# Designing a nanobody against a plant MYB protein

The target, a putative MYB transcription factor family protein from seed plants (possibly one domain of it): MVRPPCCDRLNVKRGLWTAEEDAKMLAHVSKHGTGNWTAVPKKAGLQRCGKSCRLRWTNYLRPDLKHDSFTPKKRK

The starting binder, a 121-residue nanobody: QVQLQESGGGLVQPGGSLRLSCAASGRTSGISLMSWFRQAPGKEREFVAVAPWEEGKAFYADSVQGRFTVSRDDAKNTVYLQMNSLKPEDTAVYYCAILKREGGDDVYRYWGQGTQVTVSA

This is the structural model for those sequences.
Amino acid sequence: MVRPPCCDRLNVKRGLWTAEEDAKMLAHVSKHGTGNWTAVPKKAGLQRCGKSCRLRWTNYLRPDLKHDSFTPKKRK
Amino acid sequence: QVQLQESGGGLVQPGGSLRLSCAASGRTSGISLMSWFRQAPGKEREFVAVAPWEEGKAFYADSVQGRFTVSRDDAKNTVYLQMNSLKPEDTAVYYCAILKREGGDDVYRYWGQGTQVTVSA
Repeated sequence: MVRPPCCDRLNVKRGLWTAEEDAKMLAHVSKHGTGNWTAVPKKAGLQRCGKSCRLRWTNYLRPDLKHDSFTPKKRK
Repeated sequence: QVQLQESGGGLVQPGGSLRLSCAASGRTSGISLMSWFRQAPGKEREFVAVAPWEEGKAFYADSVQGRFTVSRDDAKNTVYLQMNSLKPEDTAVYYCAILKREGGDDVYRYWGQGTQVTVSA
């Protein structure tokens, strides 16, 4: 299996995720689930690669992440 | 570090309306996103709506699109969920949540305690 291109391809945004991008991710996953991260950038209207979308969702955006006043909401 | 206080829930007949409020207090700088979720008994918590805390497009679950609207009052650090044309399937505990930026790419999610909405004759 060929590895997908990394997040440094042309037309792929780098840097901090914005509130608008996070909102698009939440809305997209609520409608379509998490089954195909490669397709997420196009379907959600994001200029991020699928790996970046997956990591953002998994580590920060999932509603089922446990809240802890002493711990960042990251998946370890 | 941030507290969220929901209010405005209650019992309403089908076709009715309610407006939920979520007031943020404490260390509120850095809030980037607000959202509403709901959880019916025996079901998983589900997404309802999301919007950037400042200006930006709101997004809604398909089941509420066209009936629910998010708005804000920046002077009060309060967000609202206007719920119109309510149906029995909208019955749930509604939670507001925020993402607060703490530096760099890191965001923390904070939840309110929930407010019960019951749509029944």

The site spanned a helical face of the target from A19 to K31, a helical patch with R56, Y60 and L61, and loop residues including L16, W17, P63 and H67. The nanobody met it with all three CDR loops and part of its framework. Residues are numbered sequentially along each chain, without an antibody numbering scheme.

All structures and binding effects here are model predictions, and experiments might show something different. Each variant was made from, and compared with, the best design so far, called the template.

1. L99R, R101V and D106W, all in CDR3, were together predicted to weaken binding. In the template, L99 grazed target D22, Y60 and L61, R101 hydrogen-bonded to the backbone of target W17, and D106 hydrogen-bonded to target Y60. The variant could not be placed reliably. Losing those polar groups may have hurt, but no single change could be blamed.

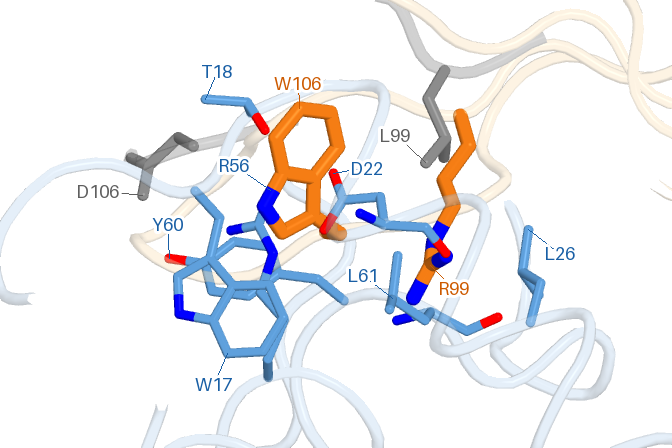
D106W and L99R overlaid on the template's pose near target D22, R56, Y60 and L61, with old side chains gray, new ones orange and target residues blue. Throughout, dashed lines are the polar contacts of just the one model drawn; some don't hold up in repeat predictions, and the text doesn't count them.

2. With S32G in CDR1, the nanobody was predicted to bind far more weakly. Serine had only brushed target A19, yet the glycine variant had no dependable binding position. So light a contact hardly explains the loss; glycine may have made the loop too flexible.

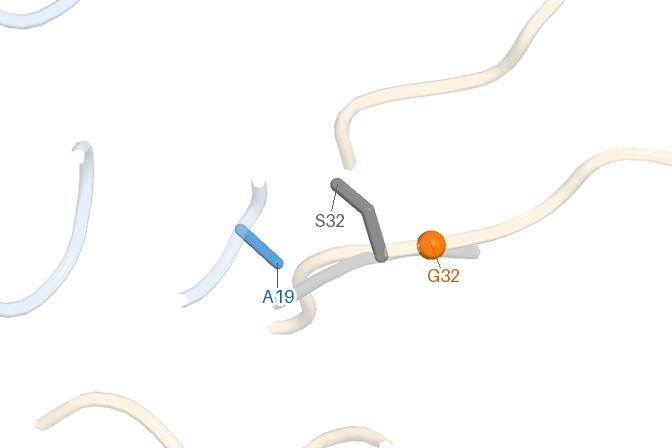
S32G beside target A19.

3. G104S, in CDR3, underperformed in silico. The glycine had lain at the edge of target L16, and with serine the model settled on no clear arrangement. Glycine allows backbone angles that other residues resist, which this loop may have needed.

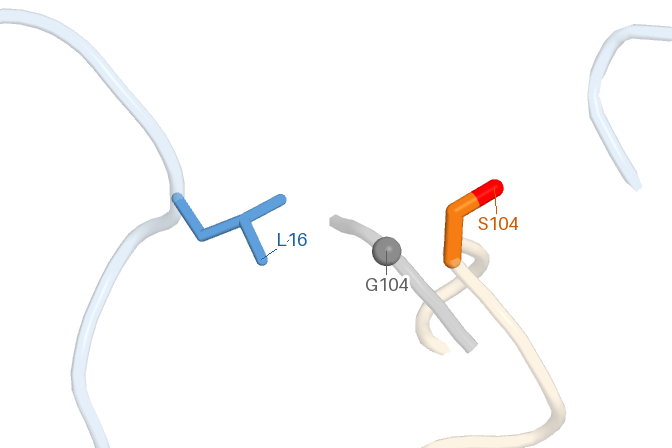
G104S beside target L16.

4. V50K, in CDR2, was predicted to destabilize the complex severely. Valine had rested against target A23 and L26, a nonpolar patch of helix. The lysine variant's placement was uncertain, but a long, charged side chain was probably a poor match for a surface with nothing to offset its charge.

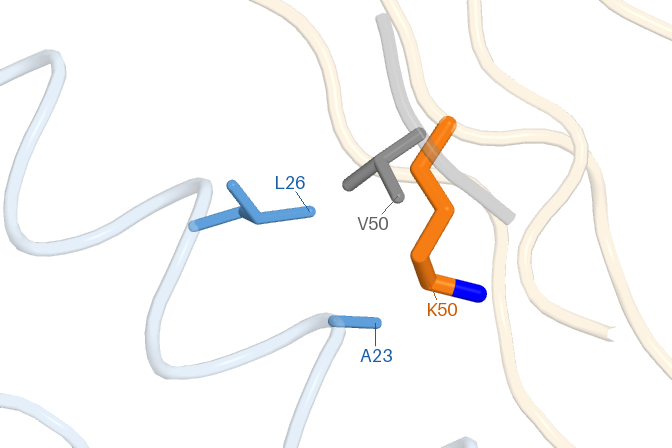
V50K overlaid on the template's pose, with target A23 and L26.

5. D105H, in CDR3, was predicted to strengthen binding. Histidine kept aspartate's contact with target L16 and its main-chain hydrogen bond to target R56, while giving up the salt bridge to R56 and a hydrogen bond to the backbone of target W17. These contacts did not explain the gain. The variant became the template.

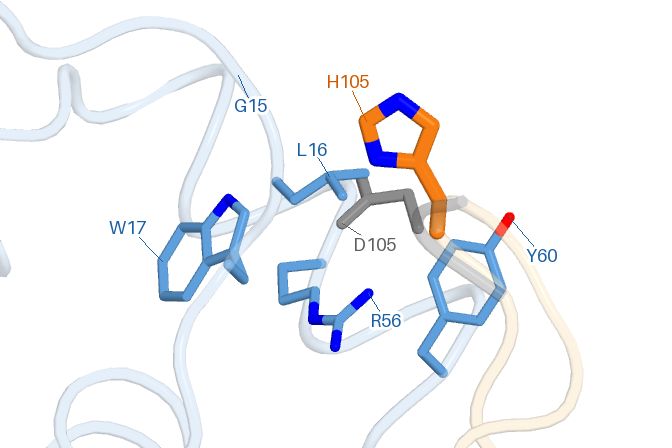
D105H with target L16, W17, R56 and Y60.

6. L99K, in CDR3, underperformed badly in silico. Leucine had made only glancing contact with target D22, Y60 and L61, and the lysine variant found no convincing fit. Although the acidic D22 was close by, a positive charge brought no benefit, perhaps because this partly enclosed position needed a nonpolar side chain.

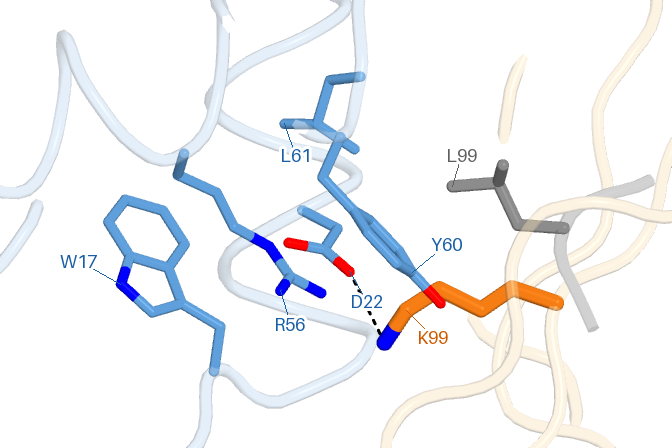
L99K near target D22, Y60 and L61.

7. The CDR3 change R101S was predicted to weaken binding greatly. In this template neither arginine nor serine touched the target consistently, but the main-chain hydrogen bond from binder H105 to target R56 disappeared. The arginine may have mattered indirectly, by supporting the loop's shape.

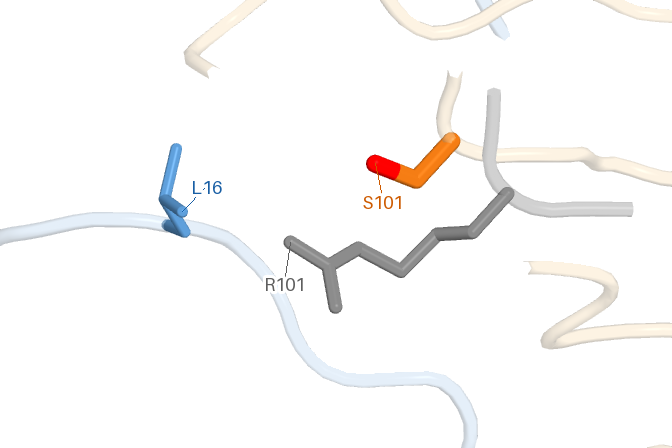
R101S near target L16.

8. A variant carrying G104Y in CDR3 was predicted to bind more weakly. The ring made no lasting contact in place of glycine's light touch on target L16, and neighboring binder H105 lost its hydrogen bond to target R56. With both a small and a large replacement faring worse, the loop seemed to depend on glycine itself.

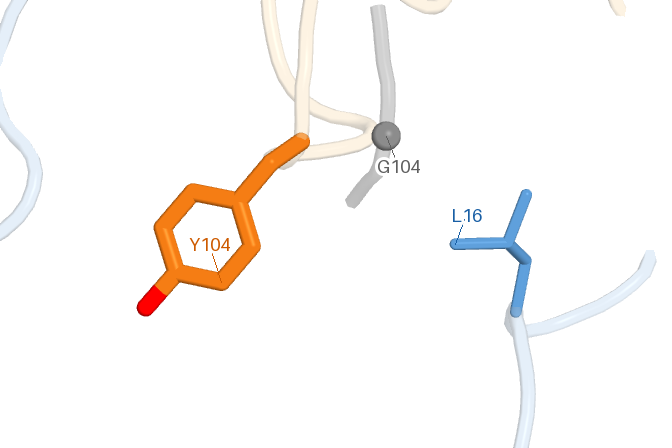
G104Y beside target L16.

9. L33Q in CDR1, combined with D106E and Y110F in CDR3, was predicted to destabilize the complex substantially. Q33 traded leucine's snug fit against target A19, D22 and A23 for a hydrogen bond to D22. E106 left target Y60 for a salt bridge with target R56, and F110 lost tyrosine's contact with target H67. The nanobody shifted, parting binder F37 from target L26 and binder H105 from target L16 and R56. The new polar bonds apparently did not repay these losses, though each change's share was unknown.

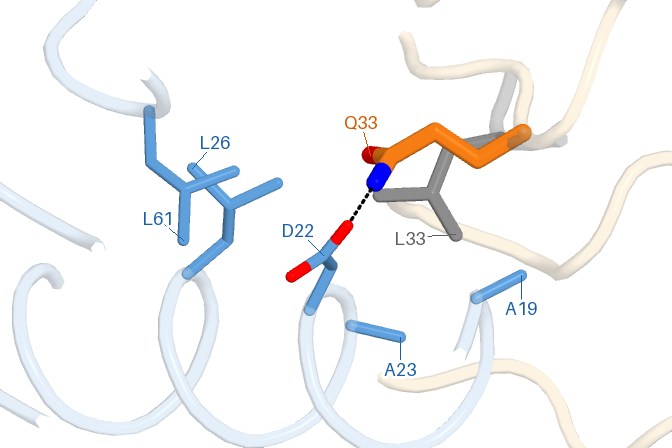
L33Q with target A19, D22, A23, L26 and L61.

10. V107A, Y108V and Y110L, all in CDR3, underperformed in silico as a set. Alanine scarcely reached target Y60, which valine had leaned against, and neither tyrosine's replacement stayed in contact with target H67. Binder F37 also came away from target L26. The smaller side chains probably covered too little surface, but their effects could not be separated.

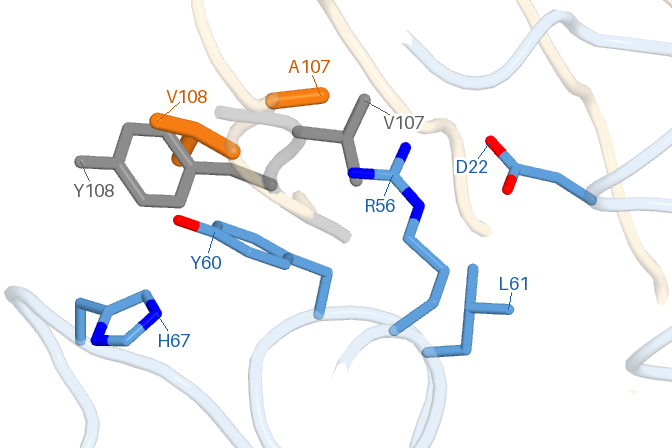
V107A and Y108V near target Y60, L61 and H67.

11. L33K, in CDR1, was predicted to bind much more weakly. Lysine kept leucine's contacts with target A19 and D22, left A23, and reached T18 and the backbone of W17, bringing its charge close to the positive target R56. As the nanobody moved, binder F59 slid from target K24 toward A19 and E20, and binder R101 met target L16. Binder F47 and V50 lost target S30 and L26, respectively. Charge repulsion and the disturbed fit along the helix likely outweighed the new contacts.

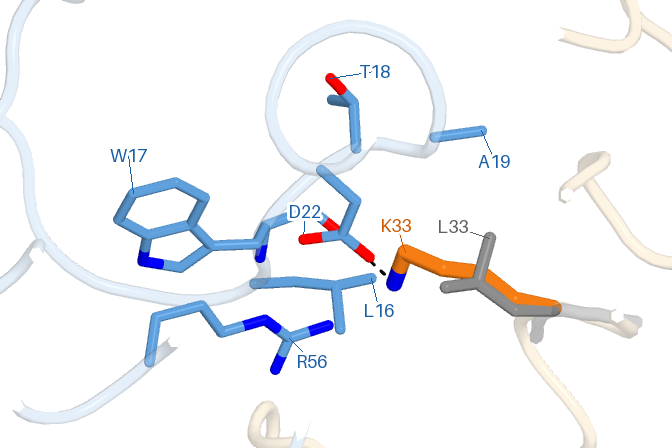
L33K with target W17, T18, A19, D22 and R56, the old binder overlaid on the new pose.

12. Making V50Y in CDR2 was predicted to weaken binding. Where valine had covered target A23 and L26, tyrosine lay against target P63 in a shifted complex. Binder L33 lost target A19 and D22, and binder F37 lost target L26. Like lysine, tyrosine may have been too large for valine's space.

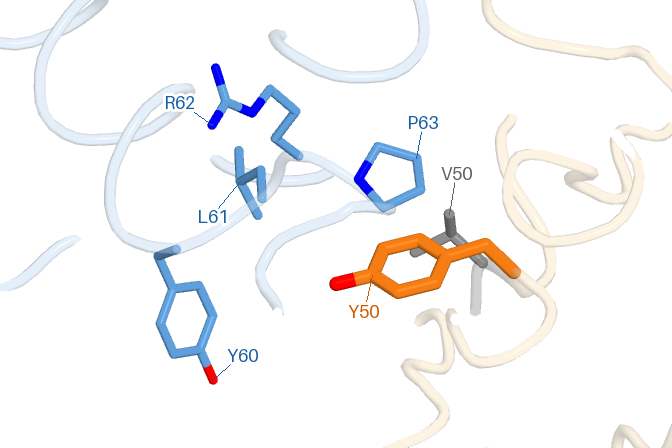
V50Y with target Y60, L61, R62 and P63, the old binder overlaid on the new pose.

13. L99Q, in CDR3, was predicted to destabilize the complex. Glutamine skimmed target D22, L26 and L61, about as lightly as leucine had met its neighbors. Elsewhere, binder F37, H105 and V107 lost their links to target L26, R56 and Y60, respectively. Every polar replacement tried here had underperformed, suggesting that leucine helped organize the surrounding interface.

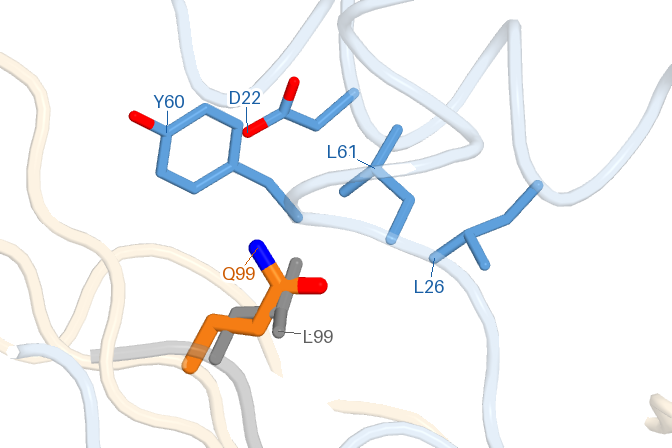
L99Q near target D22, L26, Y60 and L61.

14. With R109Y in CDR3, the nanobody was predicted to bind more tightly. Arginine had hydrogen-bonded to the backbone of target L61 and touched target P63. Tyrosine preserved both interactions and also lay along target L61 and R62. Its flat ring probably suited this leucine and proline surface, and removing a positive charge near target R62 may have helped. This became the template.

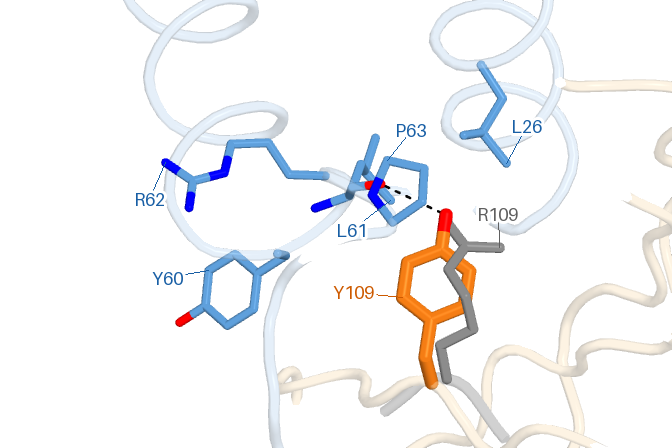
R109Y with target L61, R62 and P63.

15. E102F, H105D and Y108R, all in CDR3, together outperformed the template in silico. Histidine at 105 had by then retained only its contact with target L16. The restored aspartate kept that and regained the hydrogen bond to the target W17 backbone, along with the main-chain hydrogen bond and salt bridge to target R56. R108 took over tyrosine's contact with target H67, position 102 had no consistent contact before or after, and binder D106 lost its hydrogen bond to target Y60. The recovered bonds may have helped, but histidine had done better earlier, so credit belonged only to the combination. All three changes were carried forward.

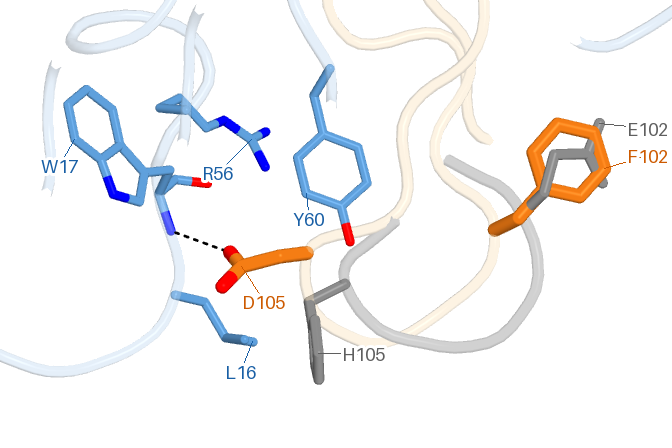
H105D and E102F near target L16, W17, R56 and Y60.

16. L33W, in CDR1, was predicted to weaken binding sharply. Leucine had nestled against target A19, D22 and A23, whereas the tryptophan variant yielded no trustworthy complex. Given the glutamine and lysine variants, this spot seemed to need leucine's size as well as its nonpolar character.

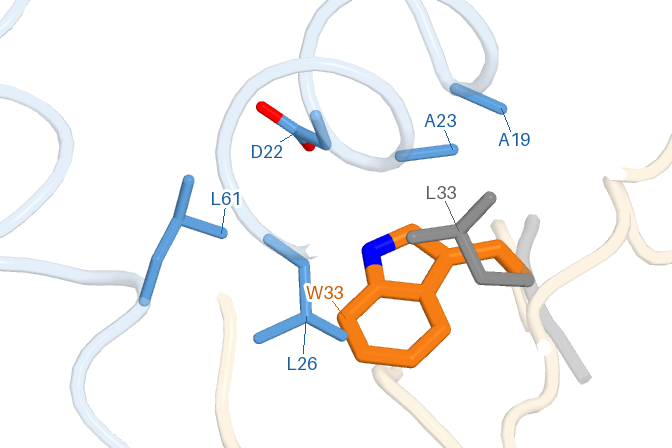
L33W near target A19, D22, A23, L26 and L61.

17. S32F, in CDR1, underperformed in silico. Phenylalanine expanded serine's faint contact with target A19 to cover T18, A19 and D22. However, framework R45 of the binder lost its hydrogen bond to the target P63 backbone, and binder R101 was no longer near target R56. The ring may have nudged the nanobody enough to cost more than it added. Neither removing nor enlarging this side chain had helped.

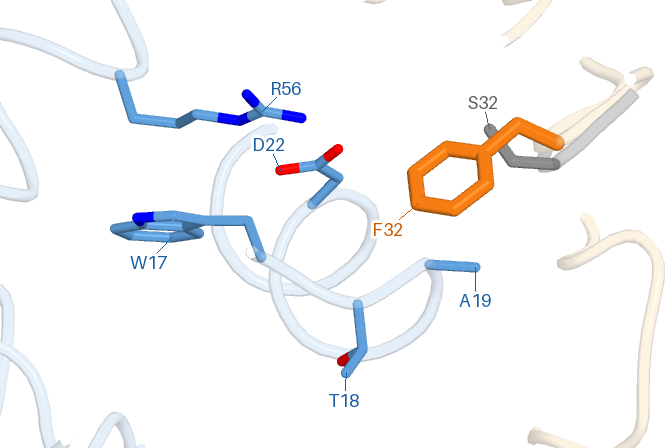
S32F with target T18, A19 and D22.

The best design was variant 15, which differed from the start by E102F, Y108R and R109Y. It was predicted to bind far more tightly than the starting nanobody, with a confidently modelled interface.

Its sequence: QVQLQESGGGLVQPGGSLRLSCAASGRTSGISLMSWFRQAPGKEREFVAVAPWEEGKAFYADSVQGRFTVSRDDAKNTVYLQMNSLKPEDTAVYYCAILKRFGGDDVRYYWGQGTQVTVSA

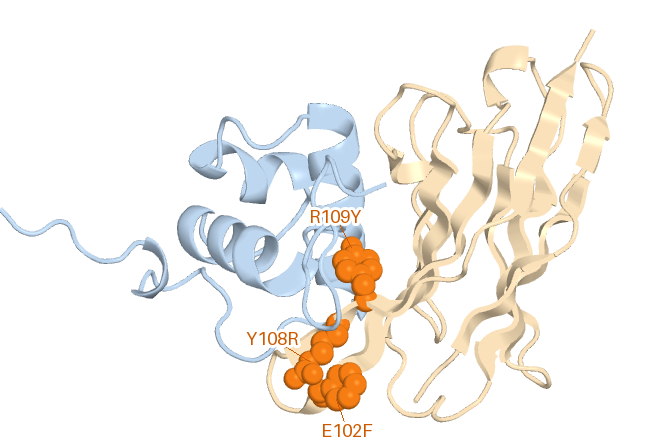
The whole final complex, with the target pale blue, the binder pale orange and side chains that differ from the start shown as orange spheres.

Against the target helix from A19 to K31, the predictions favored moderately sized nonpolar side chains at binder L33 and V50. Framework F47 and CDR2 F59 extended that cover, and binder D62 paired with target K31, although these positions were never varied. Around target L61 to P63, the predictions favored tyrosine at binder 109, alongside the untested framework residues F37, R45 and W111.

In the rest of CDR3, the favored design had R101 and D105 bonding to the target W17 backbone, D105 pairing with target R56, D106 and V107 against target Y60, and R108 against target H67. The preference for aspartate or histidine at 105 appeared to depend on the surrounding loop. The predictions also favored keeping binder S32, L99 and G104, despite their faint contacts. They argued against lysine or large rings at 33 and 50, polar side chains at 99, and shortening R101.